# Mutations in a minibinder against an LprI-like protein

The target is a lysozyme inhibitor LprI-like N-terminal domain-containing protein.

Target sequence: MKSIAFAILAACAPLTATAQELVFSPRATESCLGSGADFRSCIGLSAEACVEDNGYATVVLSGCYGRELDWWDDRLNASYGFAIRYAKQADIDNASFAPSQEEALREMQRAWISFRDAKCAYARSHWGGGTGAGPAGVECLMRETAEQTWYIESMVTPG

Starting binder sequence: SEKRRELDKEFFDLAFLIEKSLSEYKEAKEALEEEGPEEAKEAAEEAKEAFKKYFNEKAEVLKQNPGDEPAKEFLKDVEEAFN

Structure prediction before any mutation:
Amino acid sequence: MKSIAFAILAACAPLTATAQELVFSPRATESCLGSGADFRSCIGLSAEACVEDNGYATVVLSGCYGRELDWWDDRLNASYGFAIRYAKQADIDNASFAPSQEEALREMQRAWISFRDAKCAYARSHWGGGTGAGPAGVECLMRETAEQTWYIESMVTPG
Amino acid sequence: SEKRRELDKEFFDLAFLIEKSLSEYKEAKEALEEEGPEEAKEAAEEAKEAFKKYFNEKAEVLKQNPGDEPAKEFLKDVEEAFN
């Protein structure tokens, strides 16, 4: 086990009120990323496994893609925070003559959030308010968040 | 050095797992403290010690580049957050 989370969550499970929940695990995504497979080929695997485990329904699609979106959002926040640390160091190393890498990183991420939201609103609009609009929007958000994670991790070189 | 760059592919996975485990530890600690003072205190200390062991083991991998100031800063911040 690479994570302590299972022991802590098991200790807390009797203390939380549980409603009916989706059967979701990020394991398919985590295993794919850890296997040396292409990063982008790992996107969507946990959501797809979740749908298979819970049945094909509109609420299940939204929930399953939403759970993988949450995972990618957590991963993106971690990678972005790390990218900020390296951007600050780069600015120290190049303070005299270079535009701020930290400012460029923050500006890019702010613009990306606006673009993602607009792009996924466009994707949802193709359903004309039908029941598929929800899942389409959530899947769009999940894939865009994963792609941004890939971009940020590709740009940072620890060392 | 090339050894530091060879670790790049694992670096984000390790950093993410450390941060996620710290966050989950903090959430579990808060939930336990809301349930009752004495039983929750002992469980929270056990969880803290388990996280410390996990963190120390994984931090050794990230310490392989002593000149990497952002990595050192990250590890220091994690240590401060759970102490």

All structures and binding effects described here are computed predictions, and none has been measured.

## Step 1: P70F

The binder mutation P70F gives a predicted loss against the starting design, which remains the parent sequence, the best so far and the basis for the next step. P70, in binder helix 3, rests against target R85, Y86 and Q89. With phenylalanine there, the binder cannot be placed reliably, perhaps because the larger ring does not fit the space that proline fills.

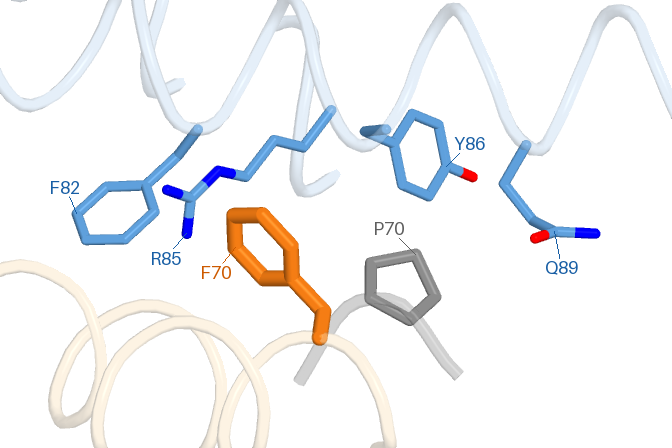
P70F near target F82, R85, Y86 and Q89, with the old side chain in gray, the new one in orange and target residues in blue. Each close-up shows one of several predicted models, with close polar atoms joined by dashes; some don't hold up in repeat predictions, and the text doesn't count them.

## Step 2: D68R

A large predicted loss follows from D68R, which is dropped. From a binder loop, D68 lies against target Y86 and G159, hydrogen bonding to the tyrosine and to the glycine backbone. The variant has no well-defined binding mode. Arginine is long and mainly donates hydrogen bonds, so it probably cannot replace a short acceptor.

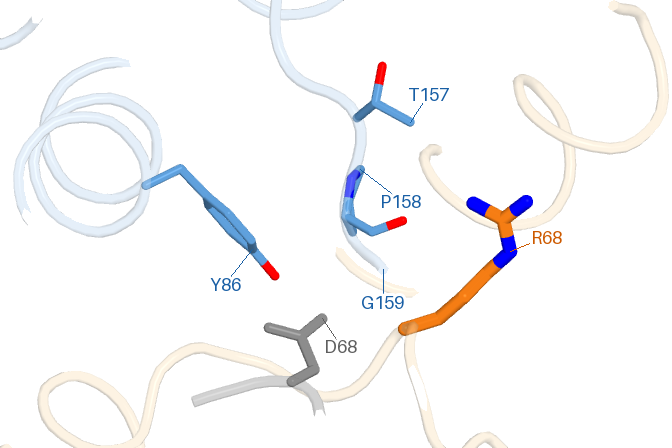
D68R overlaid on the parent pose, with target Y86, T157, P158 and G159.

## Step 3: E73P

E73P produces a large predicted loss and is not kept. E73, in binder helix 3, forms a salt bridge with target R85, whereas the variant's placement is uncertain. Proline removes both the negative charge and a backbone hydrogen bond donor, so it may distort the helix as well as break the ion pair.

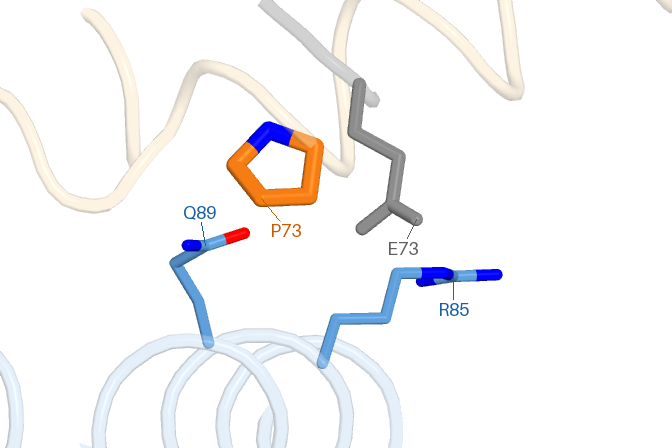
E73P with target R85 and Q89.

## Step 4: F51Y

The outcome for F51Y is a predicted loss, leaving the parent sequence unchanged. F51, in binder helix 2, has no stable contact with the target, and the variant yields no dependable complex, so contacts do not explain the result. One possibility is that the added hydroxyl disturbs the binder's own packing.

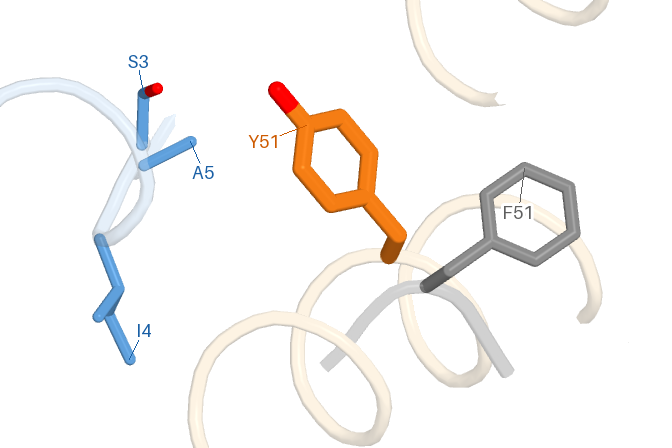
F51Y with target S3, I4 and A5.

## Step 5: F74Q

F74Q is set aside after a predicted loss. In binder helix 3, F74 sits against target F82 and R85, but no trustworthy arrangement emerges with glutamine. A polar amide is likely a poor substitute for a ring that can cover both an aromatic neighbor and part of an arginine side chain.

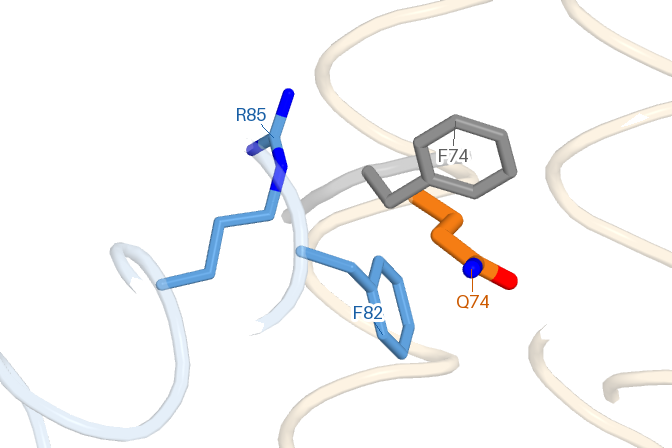
F74Q superimposed on the parent pose, with target F82 and R85.

## Step 6: E19K

The charge reversal E19K brings a predicted loss and is discarded. E19, in binder helix 1, only grazes target A78, and the lysine variant's position on the target is unresolved. So slight a contact does not account for the loss.

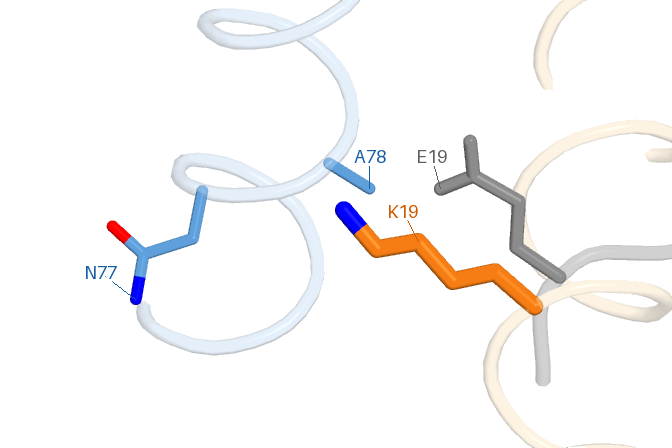
E19K with target N77 and A78.

## Step 7: D13R

The charge reversal D13R brings a predicted gain and enters the parent sequence. D13, in binder helix 1, forms a salt bridge with target R75, which R13 only brushes. The binder also shifts, bringing its K58 against target F82, while its D68 loses the hydrogen bond to the target G159 backbone. Giving up a salt bridge is unlikely to help in itself, so the gain may come from the altered seating of the whole binder.

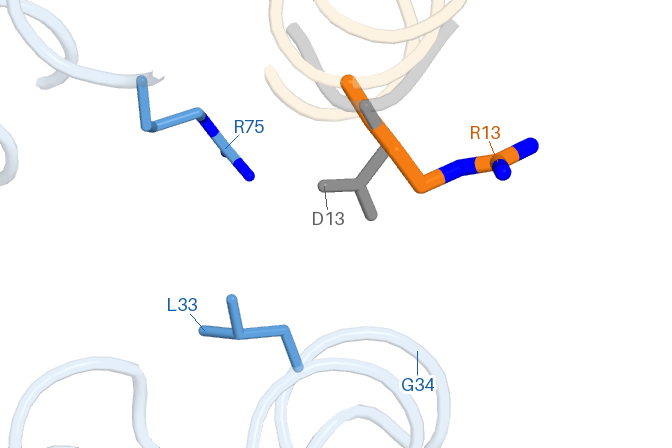
D13R with target L33, G34 and R75.

## Step 8: E69K

With E69K, the design shows a large predicted loss, so glutamate stays. E69, in binder helix 3, makes marginal contact with target Q89, and the variant cannot be positioned with confidence. The contacts leave a loss of this size unexplained.

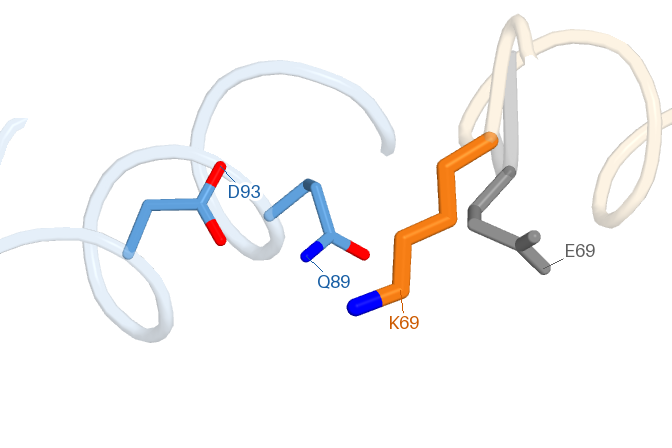
E69K overlaid on the parent pose, with target Q89 and D93.

## Step 9: D8M

D8M yields a large predicted gain and is carried forward alongside D13R. In binder helix 1, D8 scarcely reaches target P158, whereas M8 settles against both P158 and Y86. The longer, flexible, nonpolar side chain probably suits these rings better than a carboxylate, which is costly to remove from water.

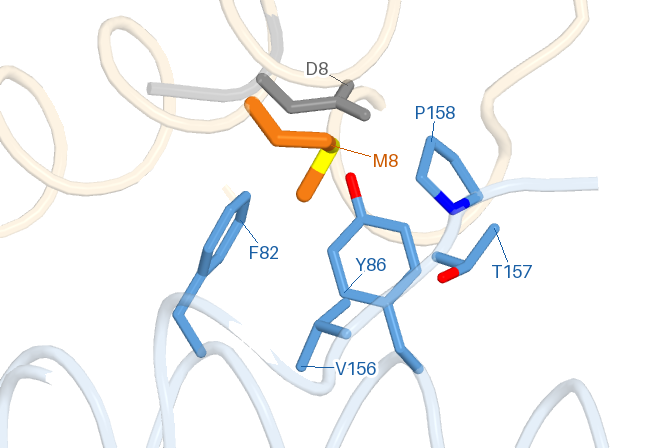
D8M with target F82, Y86, V156, T157 and P158.

## Step 10: D68F

D68F leads to a large predicted loss and is rejected. In the parent sequence, loop residue D68 still contacts target Y86 and hydrogen bonds to it; the variant has no reliable binding geometry. Arginine and phenylalanine both fare much worse than aspartate here, suggesting a need for a compact hydrogen bond acceptor.

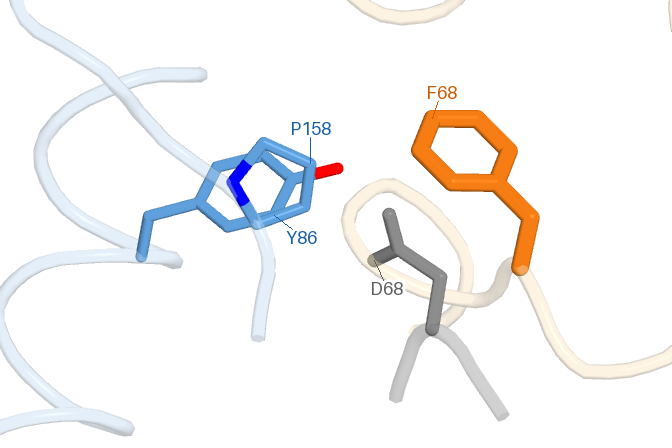
D68F laid over the parent pose, with target Y86 and P158.

## Step 11: P70W

For P70W the result is a large predicted loss, and proline is retained. Binder P70 still nestles against target R85, Y86 and Q89, while tryptophan leaves the complex poorly defined. Together with P70F, this suggests that bulky aromatics crowd the site or that proline's rigid backbone helps shape the start of helix 3.

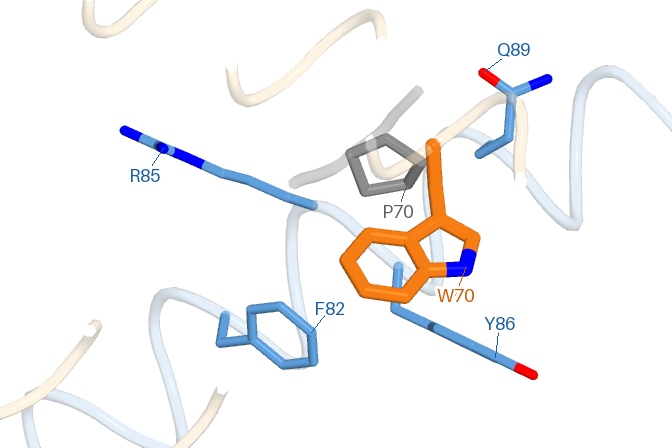
P70W with target F82, R85, Y86 and Q89.

## Step 12: E69P

A large predicted loss accompanies E69P, which is not adopted. Binder E69 touches target Q89 only lightly, and the variant's contacts cannot be assigned. The lost contact seems too small to be the cause, although a proline between binder D68 and P70 might alter how those neighbors meet the target.

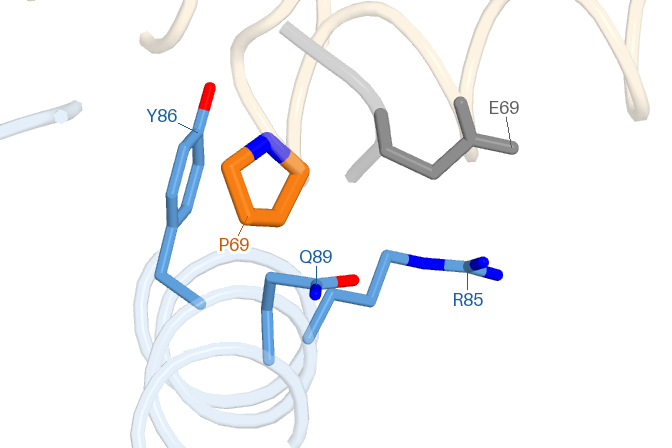
E69P superimposed on the parent pose, with target R85, Y86 and Q89.

## Step 13: F16S

F16S causes a large predicted loss, so the parent sequence stands. From binder helix 1, F16 covers a patch formed by target W71, D74, R75 and A78. No clear binding mode remains with serine, which is probably too small and polar to shield the tryptophan ring and the nonpolar parts of its neighbors.

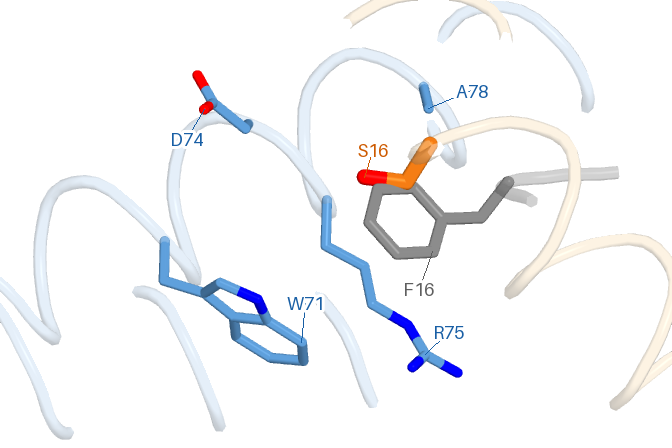
F16S with target W71, D74, R75 and A78.

## Step 14: K58F

The outcome for K58F is a large predicted gain, and it joins D8M and D13R in the parent sequence. Both lysine and phenylalanine at this position in binder helix 2 lie against target F82. The gain plausibly comes from pairing two aromatic rings and removing a charge from a hydrophobic contact. Elsewhere, binder E19 ceases to rest on target A78.

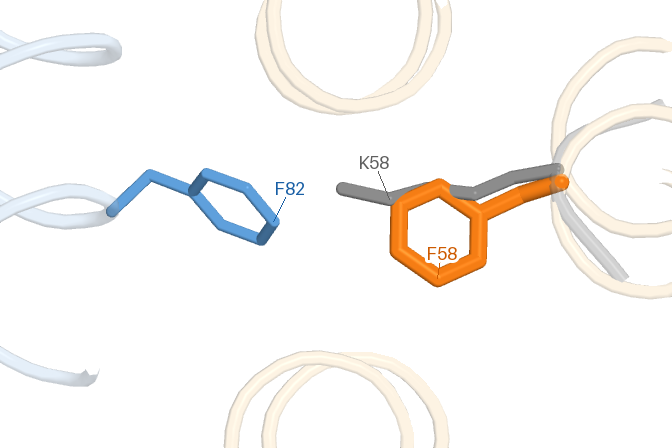
K58F with target F82.

## Step 15: R5K

R5K leaves predicted binding essentially unchanged, and arginine stays. R5, in binder helix 1, leans on target T157, which the shorter lysine only skims. The extent of this contact appears to matter little, at least when the positive charge is preserved.

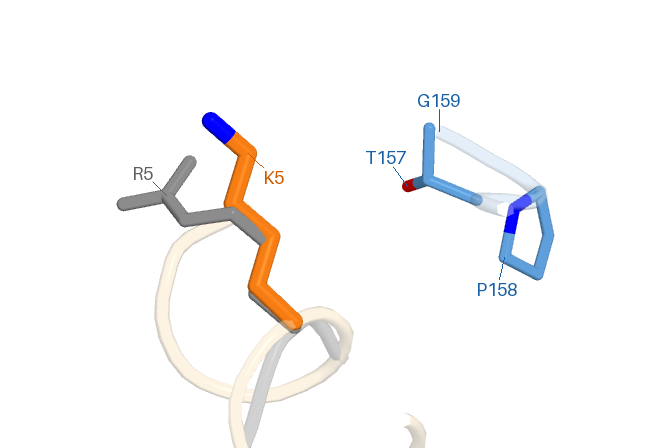
R5K with target T157, P158 and G159.

## Step 16: E69M

E69M gives neither a clear predicted gain nor a loss and is not carried forward. Like glutamate, binder M69 only grazes target Q89, and the salt bridge between binder E73 and target R85 disappears. Neither that bridge nor a negative charge at position 69 seems essential in this background. The losses with E69K and E69P may therefore be specific to lysine and proline, although both arise in earlier parent sequences.

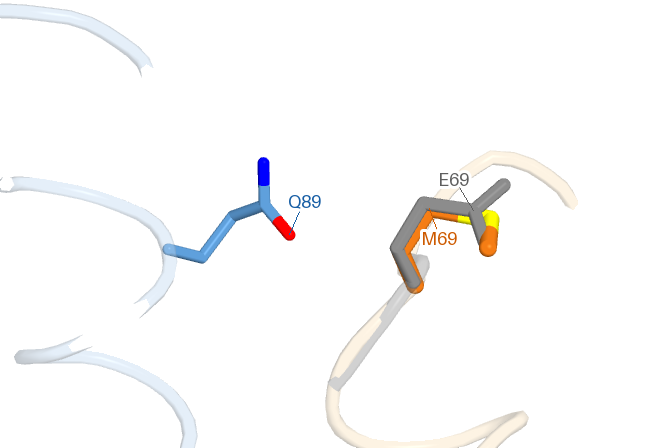
E69M with target Q89.

## Step 17: K9I

The predicted effect of K9I is about neutral, so lysine is kept. Neither side chain at this position in binder helix 1 makes lasting contact with the target, which is consistent with the result. Binder F12 loses its contact with target A83 at no evident cost.

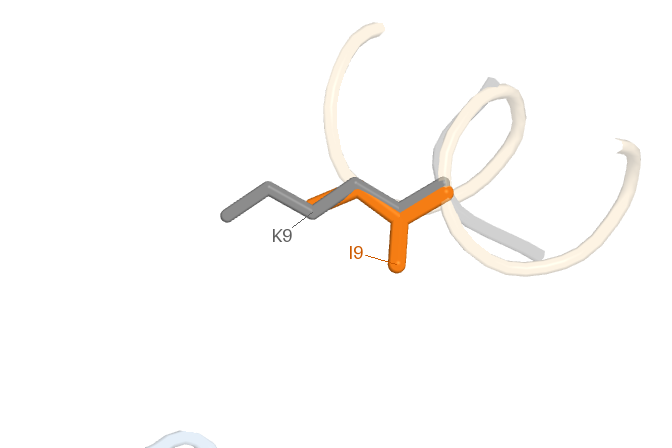
K9I, with no target residue close enough to be drawn.

## The design with D8M, D13R and K58F

The best design overall comes from step 14 and shows a large predicted gain over the start, with a confidently modelled interface.

Final binder sequence: SEKRRELMKEFFRLAFLIEKSLSEYKEAKEALEEEGPEEAKEAAEEAKEAFKKYFNEFAEVLKQNPGDEPAKEFLKDVEEAFN

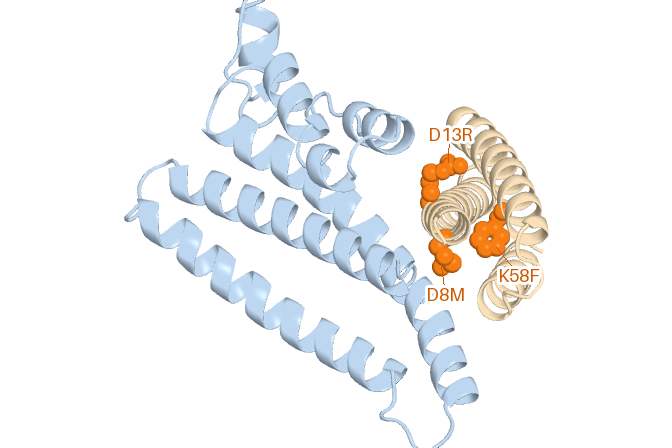
The whole final complex, with the target in pale blue, the binder in pale orange and the side chains changed by D8M, D13R and K58F as orange spheres.

## What the target favors in a binder

The predictions favor broad nonpolar coverage centered on target F82, which is met by binder F11, F12, A15, F58 and F74. Phenylalanine is preferred to lysine at binder position 58 and to glutamine at 74. Binder F12 also reaches target S79, A83, E153 and V156, although positions 11, 12 and 15 are not tested by mutation. This surface extends through a large aromatic at binder position 16, facing target W71, D74, R75 and A78, and a flexible hydrophobic residue at position 8, which in the final design meets target Y86, V156 and T157.

Around target R85 and Y86, the predictions favor a short hydrogen bond acceptor at binder position 68 and proline at 70. Acidic binder residues E73 and D77 pair with target R85, though the E73 bridge appears dispensable in one variant. A salt bridge is not always the preferred option: at binder position 13, arginine fares better than the aspartate that pairs with target R75.

On the binder, the predictions argue against bulky replacements at 68 and 70, smaller polar residues at 16 and 74, and proline at 69 or 73. They also disfavor E19K, F51Y and E69K, so a position with little or no target contact is not necessarily free to vary.